# Designing a minibinder against a HicB family antitoxin

A methionine at the end of an aspartate-rich helix offers a flexible, nonpolar side chain on a largely acidic surface. It belongs to the target, a HicB family antitoxin of a type II toxin-antitoxin system from Rhodospirillales. The binding site runs from this helix across neighboring β-strands bearing threonines, valines and more acidic residues.

Target sequence: MMEYKGYKAQIDFDNDAGVFVGEVINTHDGITFTGRSVDELRESFRRAVDDYLDLSCDMGGDGEQPFSGRLSIRINPILHRAIADCAAREGKSLSAWIADCLGRAAGVAKVKAS

Starting binder sequence: SRRRKLRRIVRLLERMSFKQLVEYVEEVFEESDAPEPDRAVFRRIKREVIENGGDEPLSPRDARRLRSLARRYMRRVPPDEALAIAERILR

The two are predicted to dock like this:
């Protein structure tokens, strides 16, 4: 996975367009880039991120920082126990169980895991 | 000011339909010397929008690609020109 300034990108082949398309996966804003080779994709990636940050600065912002994947939430203690029991029954850590549930609820079925 | 114009352009782009976004990107590509790989992806998305008559939404992936193209080229044309294009399309 390509990484630049904390932004992480996945590459896909656009068969009908006949080129590779990269997409940053750890921001809400859509940052995409294109290329026909690894070197071209790397250069386009850096440029796309820098252009995004420059535009954000021009508009008076700092740009969206990459999603870290870390969350802190507060939930009802009864719910906390219930989901811990669910995770244990499935042989999963609480964190893994929660991530699976959130992925299904958000419609993100096969998110790459660490 | 430049900041105010850019913010207005972004808000206008957010209101556009996919047909309107295709029209916008086509005009800014003419002004901005976009590289061939970007043009190839745009032509595919444009074909899909035109062939569907605008009645069917783009996939989330293609919508992100189209909006990304529109934003990336905002700084590649003068803000007054980009704003005029966007306002005309939304009229």
């Amino acid at each position: 996975m390509m990484e630049y300034k904390g932004y992480k990108a996945q590459i896909d082949f656009d068969n009908d367009a006949g080129v590779f398309v990269g997409e940053v996966i750890n921001t809400h804003d859509g940052i995409t880039f294109t290329g026909r080779s690894v070197d071209e994709l790397r250069e386009s990636f850096r440029r796309a991120v820098d252009d995004y940050l420059d535009l954000s600065c021009d508009m008076g912002g700092d740009g969206e920082q990459p999603f870290s994947g870390r969350l802190s939430i507060r939930i009802n203690p009864i719910l906390h126990r219930a989901i811990a029991d669910c995770a244990a029954r499935e042989g999963k850590s609480l964190s893994a169980w929660i991530a699976d549930c959130l992925g299904r609820a958000a419609g993100v079925a096969k998110v790459k895991a660490s | 000011s430049r900041r105010r114009k850019l913010r207005r352009i972004v808000r206008l782009l957010e209101r556009m339909s996919f047909k309107q976004l295709v029209e916008y990107v086509e005009e800014v590509f003419e002004e901005s010397d976009a590289p061939e790989p970007d043009r190839a992806v745009f032509r595919r998305i444009k074909r899909e929008v035109i062939e569907n008559g605008g009645d069917e939404p783009l996939s989330p992936r293609d919508a992100r690609r189209l909006r990304s193209l529109a934003r990336r080229y905002m700084r590649r044309v003068p803000p007054d020109e980009a704003l005029a294009i966007a306002e005309r399309i939304l009229r």

The binder is a helical protein of 91 residues. At the start, its helix 1 lies against target L55, D58 and M59, while helix 3 meets the region around target D14 and T34. Helix 4 stretches from the target's strands to its helix.

Each mutant is compared with the parent, meaning the best design so far. All structures and outcomes here are computed predictions, and none is a laboratory measurement.

1. The binder changes from R to Y at position 3 and from P to H at position 37, and predicted affinity is lower. Y3 keeps the contact with target M59 but not G60, and binder R7 loses its hydrogen bond to the M59 backbone. In helix 3, H37 gains hydrogen bonds to target T34 and E40 while giving up V19. The new polar contacts apparently do not repay the losses, although neither substitution can be blamed alone. Both are discarded.

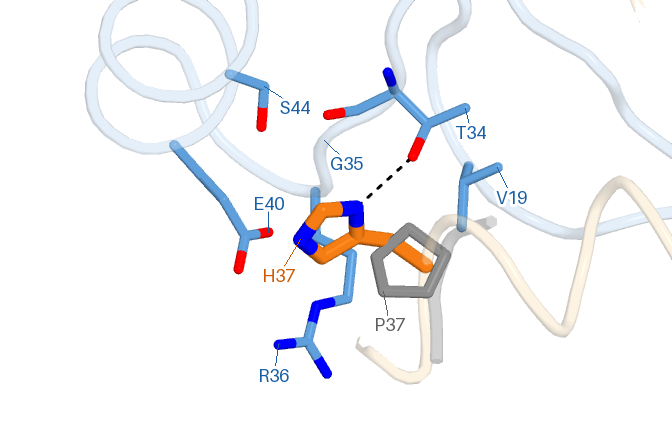
P to H at position 37 is shown near target V19, T34, R36 and E40, with the old side chain gray, the new one orange and target residues blue. Dashes in these pictures mark polar contacts in a single prediction; the discussion ignores those that don't recur across predictions.

2. A single loop substitution, P to T at position 35, has a positive predicted effect. The proline has no lasting contact with the target, and the threonine only grazes target T34. Farther away, binder R72 gains a contact with target A48. These small changes explain little, though a more flexible loop may let the adjoining helices settle better. This mutant becomes the parent.

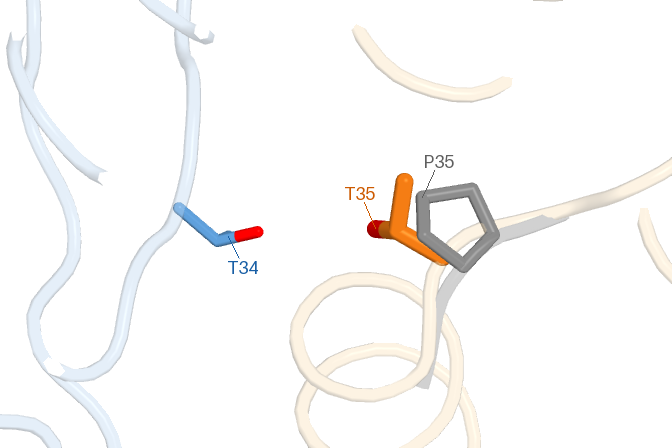
P to T at position 35 is shown with target T34.

3. With R to K at position 44 and S to Y at position 68, predicted affinity is much lower. K44 preserves the arginine's contacts, including the salt bridge to target D14. In helix 4, however, S68 hydrogen bonds to the backbone and side chain of target T32, and tyrosine trades these bonds for broader contact with target G30, I31 and A48, including a bond to the A48 backbone. Binder R72 also loses its bond to T32, and R65 its salt bridge to target D12. The likeliest reading is that the ring is too bulky for this close polar junction, though it is not tested alone. The parent is kept.

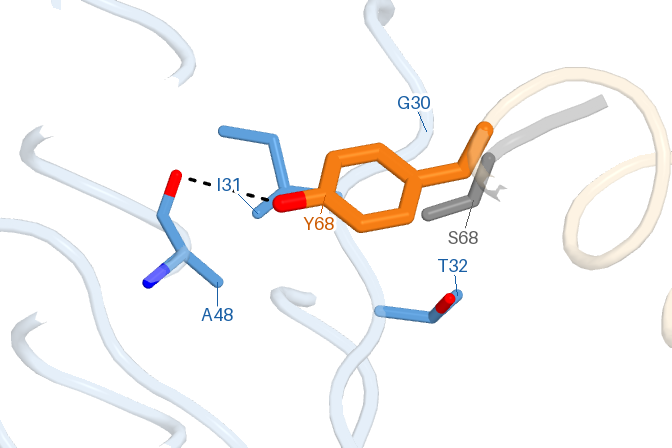
S to Y at position 68 is shown with target G30, I31, T32 and A48.

4. Combining V to I at position 41 with R to I at position 65 gives higher predicted affinity. Valine in helix 3 only skims the target's strands, whereas the slightly longer I41 rests against target D14, V21 and T34. In helix 4, I65 keeps contact with target V21 but gives up salt bridges to D12 and D14, and binder R61 picks up the pairing with D14. Together the isoleucines plausibly form a better nonpolar cover for target V21. Both are carried forward.

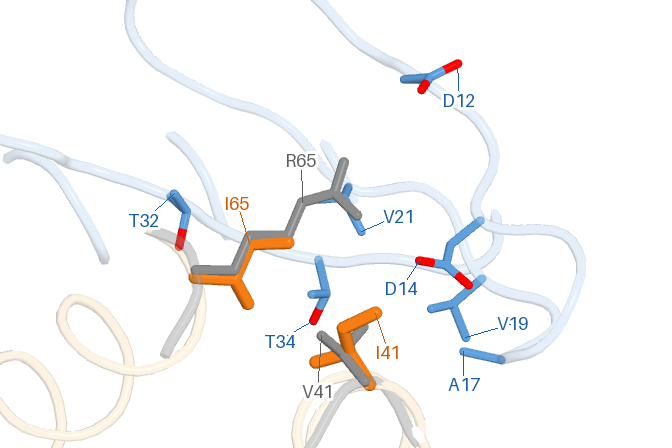
V to I at position 41 and R to I at position 65 are shown with target residues including D12, D14, V21 and T34.

5. The predicted effect of D to A at position 38 is strongly negative. This helix 3 residue bonds to target T34 through both its backbone and its side chain, and alanine retains only the backbone bond. Binder R72 shifts from the backbone of target T32 to a salt bridge with D51, and binder L6 leaves target L55. Because the substitution stands alone, it implicates the aspartate directly, perhaps as an anchor that aligns the wider interface. D38 stays.

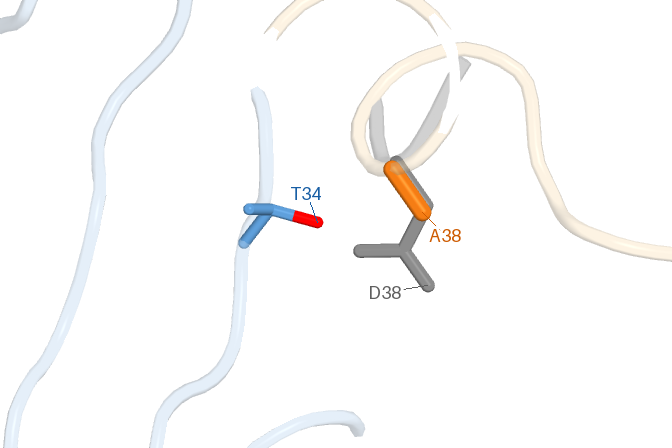
D to A at position 38 is shown with target T34.

6. Changing P to D at position 37 lowers predicted affinity. The aspartate forms a salt bridge with target R36, but it also sits near the like charge of target E40 and loses the proline's contacts with T34 and G35. Next door, binder D38 loses its backbone hydrogen bond to target T34. The compact, rigid proline seems to be worth more here than an added charge pair, and it is retained.

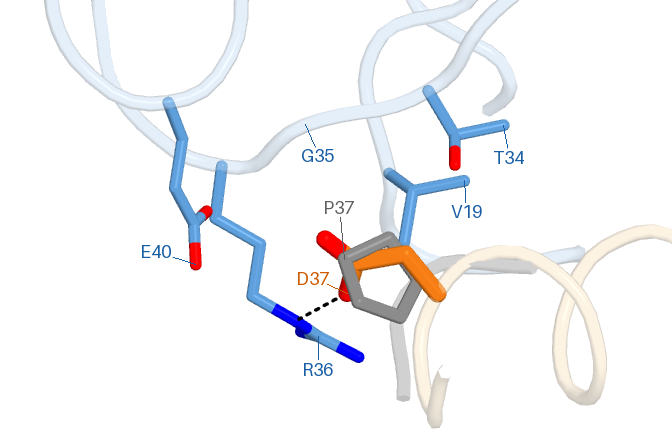
P to D at position 37 is shown with target V19, T34, G35, R36 and E40.

7. A mutant with R to E at position 11 and R to K at position 61 leaves predicted affinity about the same. Position 11 makes no persistent target contact in either form. In helix 4, K61 keeps the salt bridge to target D12 but not to D14, which suggests that a positive charge near these aspartates need not reach both. Neither substitution is adopted.

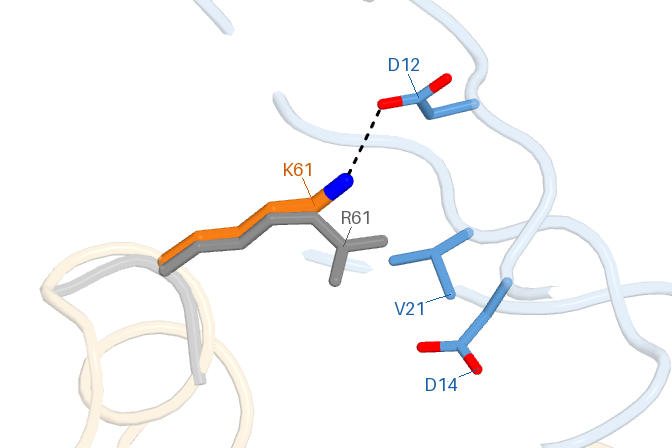
R to K at position 61 is shown with target D12, D14 and V21.

8. Pairing R to Q at position 61 with R to Y at position 64 has a negative predicted effect. Q61 disengages from target D12 and D14. Y64 lies against target E23, G30 and T32 and hydrogen bonds to the backbones of V24 and I31, but it cannot form the arginine's salt bridge with E23. The separate contributions are unknown, yet removing positive charge opposite these acidic strands is a reasonable explanation. The parent stands.

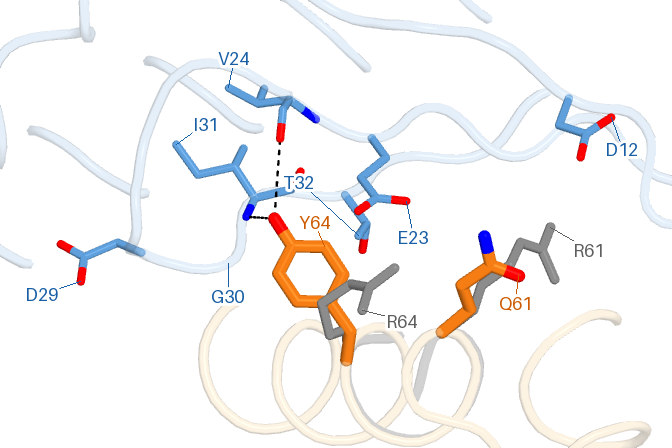
R to Q at position 61 and R to Y at position 64 are shown with target residues including D12, E23, V24 and I31.

9. Predicted affinity is essentially unchanged by L to R at position 6 together with L to P at position 58. In helix 1, R6 exchanges the leucine's packing against target L55, D58 and M59 for a salt bridge with D58. Meanwhile binder R2 loses its own bridge to that aspartate, and R3 leaves target M59 and G60, so gains and losses may cancel. The binder's position 58 lies in a loop and has no stable target contact before or after. The mutant is set aside.

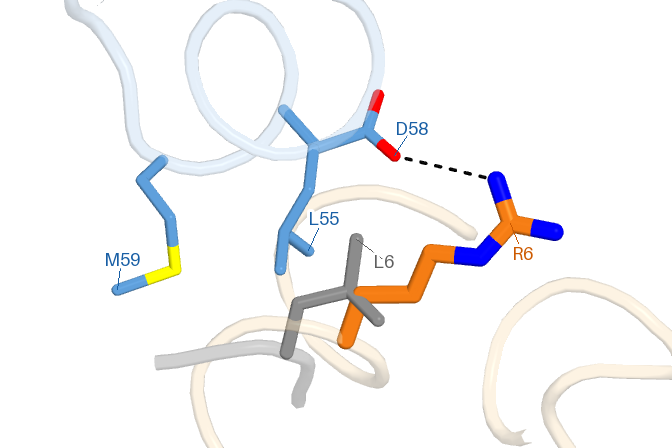
L to R at position 6 is shown with target L55, D58 and M59.

10. Substituting R to L at position 3 and R to D at position 76 makes predicted affinity much lower. L3 touches target D58 in place of M59 and G60, and binder L6 loses contact with target D58 and M59. In helix 4, R76 pairs with target D51 despite the nearby positive charge of target R47, whereas D76 finds no partner. A loosened helix 1 and a charge reversal opposite D51 could both contribute. Both arginines remain.

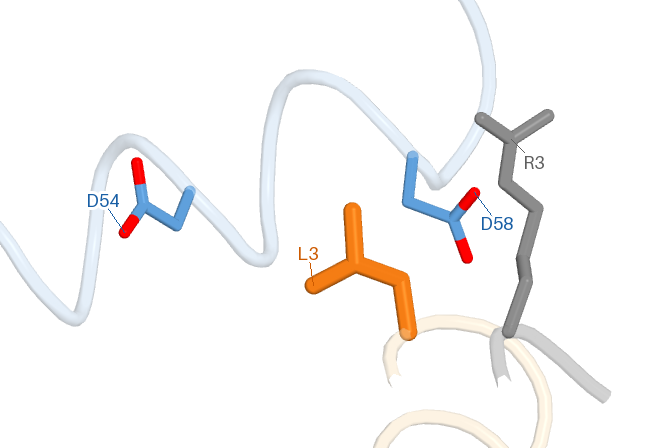
R to L at position 3 is shown with target D54 and D58, with the old binder superimposed on the new pose.

11. The predicted effect of E to Q at position 26 is neutral. This helix 2 residue does not engage the target as either an acid or an amide. Removing a negative charge away from the interface appears to offer little, even against an acidic site, and the parent is unchanged.

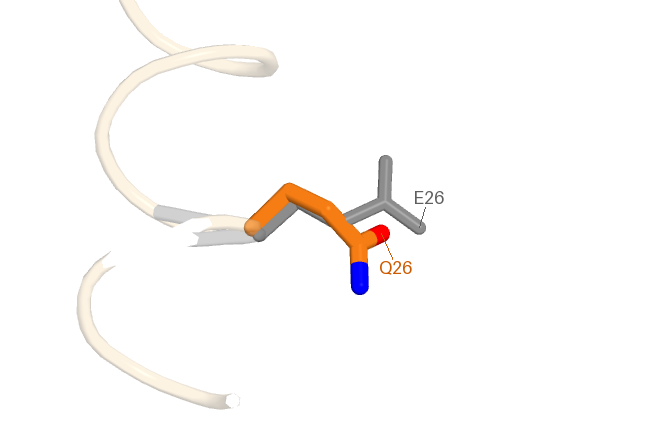
E to Q at position 26 is shown, with no target residue near enough to draw.

12. When helix 1 takes R to Y at position 7 and V to E at position 10, predicted affinity is lower. Both new side chains still touch target M59, but tyrosine lacks the arginine's hydrogen bond to its backbone. Glutamate also puts a negative charge beside a nonpolar side chain on an already acidic helix. Either change could account for the decline, and neither is kept.

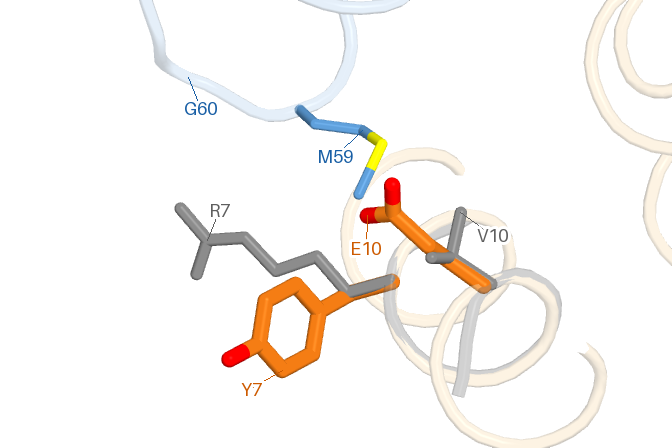
R to Y at position 7 and V to E at position 10 are shown with target M59 and G60.

13. Introducing K to T at position 19 and P to D at position 78 makes no appreciable difference to predicted affinity. The first lies in helix 2 and the second in a loop, and neither holds a contact with the target before or after. That probably explains their tolerance of different chemistry. The parent is retained.

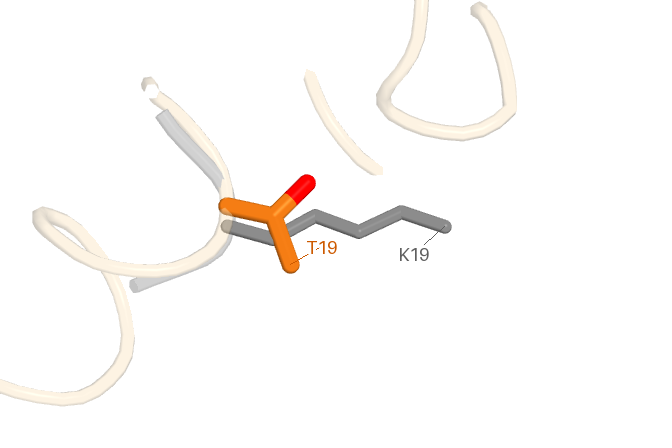
K to T at position 19 is shown, with no target residue within drawing distance.

14. For R to Y at position 3 combined with S to D at position 68, the predicted effect is negative. Y3 again loses target G60, and binder L6 parts from target L55 and M59. D68 preserves the serine's hydrogen bonds to target T32 and adds contact with I31, so its contacts show no obvious defect. The cost may come from the disturbed helix 1, or from confining a charged group where a neutral hydroxyl sat. Both substitutions are dropped.

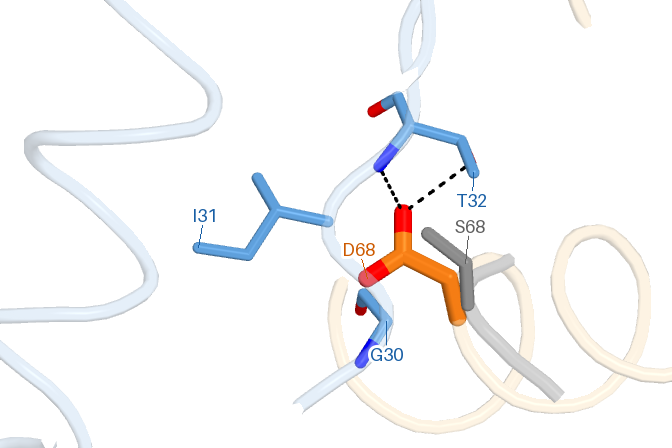
S to D at position 68 is shown with target G30, I31 and T32.

15. The combination of L to R at position 6 and R to L at position 75 gives higher predicted affinity. R6 takes over the salt bridges that R75 made with target D54 and D58, while staying against L55. From helix 4, L75 nestles against target D51 and L55. Binder R3 and R7 now hydrogen bond to the backbone of target D58, giving up some contacts at M59 and G60. Since R6 brings no gain in mutant 9, where R75 is still present, the benefit may lie in the exchange of roles, although L75 is never tested alone. This mutant becomes the parent.

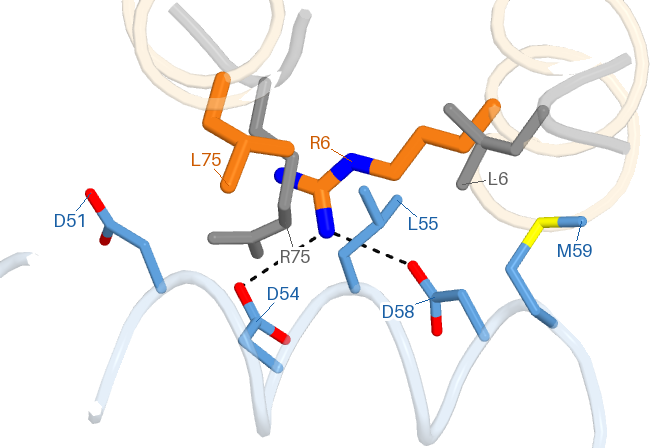
L to R at position 6 and R to L at position 75 are shown with target D51, D54, L55, D58 and M59.

16. Predicted affinity is lower with R to Y at position 2 and R to Y at position 6. Y2 loses the salt bridge to target D58 and makes no lasting contact in its place. Y6 keeps target L55 but cannot pair with D54 or D58, and binder V10 comes away from target L55 and M59. Aromatic rings seem a poor replacement for positive charge along this acidic helix, and the arginines stay.

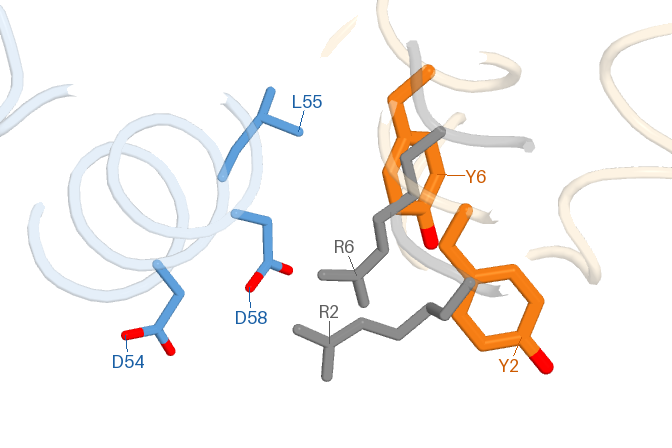
R to Y at positions 2 and 6 is shown with target D54, L55 and D58.

17. Making R to K at position 7 and R to K at position 64 leaves predicted affinity roughly level. K7 remains against target M59 but loses the hydrogen bond to the D58 backbone. K64 keeps the salt bridge to target E23 and adds packing against E23, G30 and T32. Conserving the charge and a long side chain appears sufficient at these positions. The parent is not replaced.

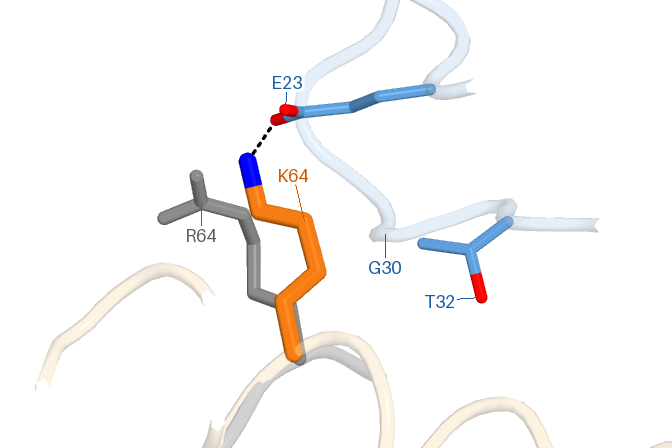
R to K at position 64 is shown with target E23, G30 and T32.

18. Changing Y to F at position 24 has a neutral predicted effect. The substitution removes a hydroxyl from a helix 2 residue that has no regular contact with the target. Binder R64 gains some packing against target E23, already its salt-bridge partner, without evident benefit. Y24 is kept.

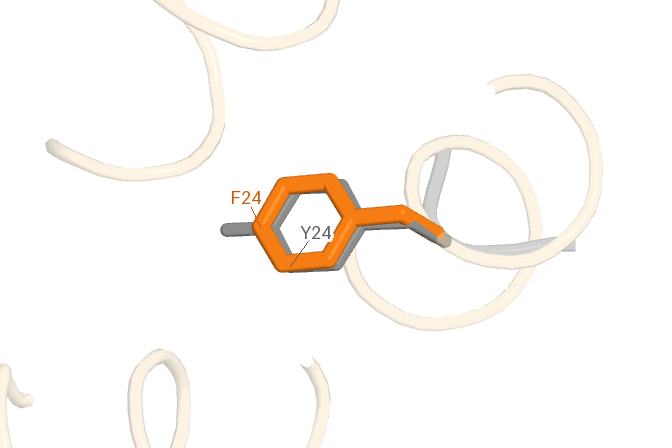
Y to F at position 24 is shown, with no target residue close enough to appear.

19. With R to K at position 3 and P to L at position 37, predicted affinity is lower. K3 still touches target D58 but no longer bonds to its backbone. L37 meets the same target residues as proline, yet binder D38 loses its backbone bond to target T34, as in mutant 6. Proline may therefore help by shaping the local backbone as well as filling space, though the loss at position 3 could also matter. The parent stands.

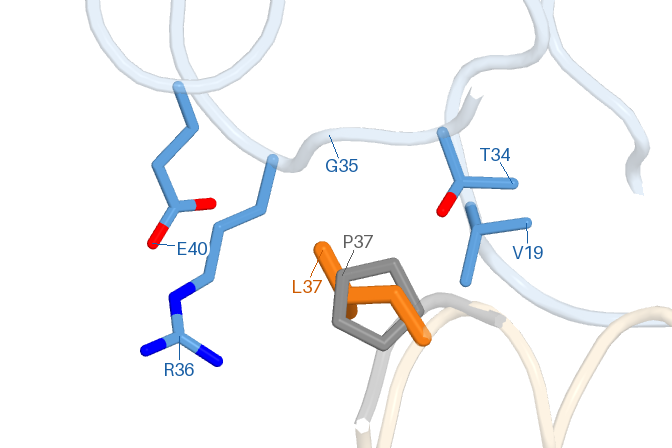
P to L at position 37 is shown with target V19, T34, G35, R36 and E40.

The best design overall is mutant 15. It carries L to R at position 6, P to T at position 35, V to I at position 41, R to I at position 65 and R to L at position 75. Its predicted affinity is much higher than that of the starting binder, and its interface is modelled with confidence.

Final binder sequence: SRRRKRRRIVRLLERMSFKQLVEYVEEVFEESDATEPDRAIFRRIKREVIENGGDEPLSPRDARILRSLARRYMLRVPPDEALAIAERILR

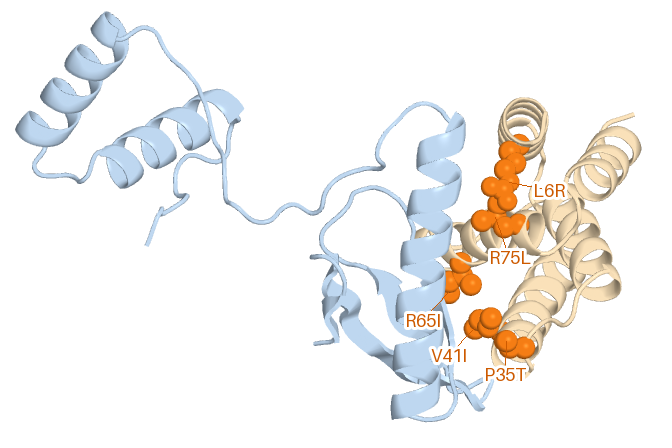
The final complex is shown with the target pale blue, the binder pale orange and the side chains that differ from the start as orange spheres.

Along the target's strands, the predictions favor a close fit with compact side chains. Binder D38 hydrogen bonds to target T34, S68 and R72 bond to target T32, and P37 fits against target V19 and T34 to R36. Isoleucines at positions 41 and 65 are favored as a pair over target V21, and threonine is preferred to proline at loop position 35.

Around this center, the predictions favor positive charges facing the target's acids: binder positions 44 and 61 toward D14 and D12, 64 toward E23, 76 toward D51, and 2 and 6 toward the D54 and D58 patch. Lysine is tolerated at 7, 61 and 64. Nonpolar V10 and L75 suit the surface around target L55 and M59.

The predictions argue against removing the D38 side chain, replacing P37, or stripping positive charge from the acidic patches without another residue taking over. Mutants that replace R3, put a bulky or charged residue at 68, or put an acid at 10 or 76 also fare worse, though always in company with another substitution. The substitutions tried in helix 2, away from the target, offer no predicted gain.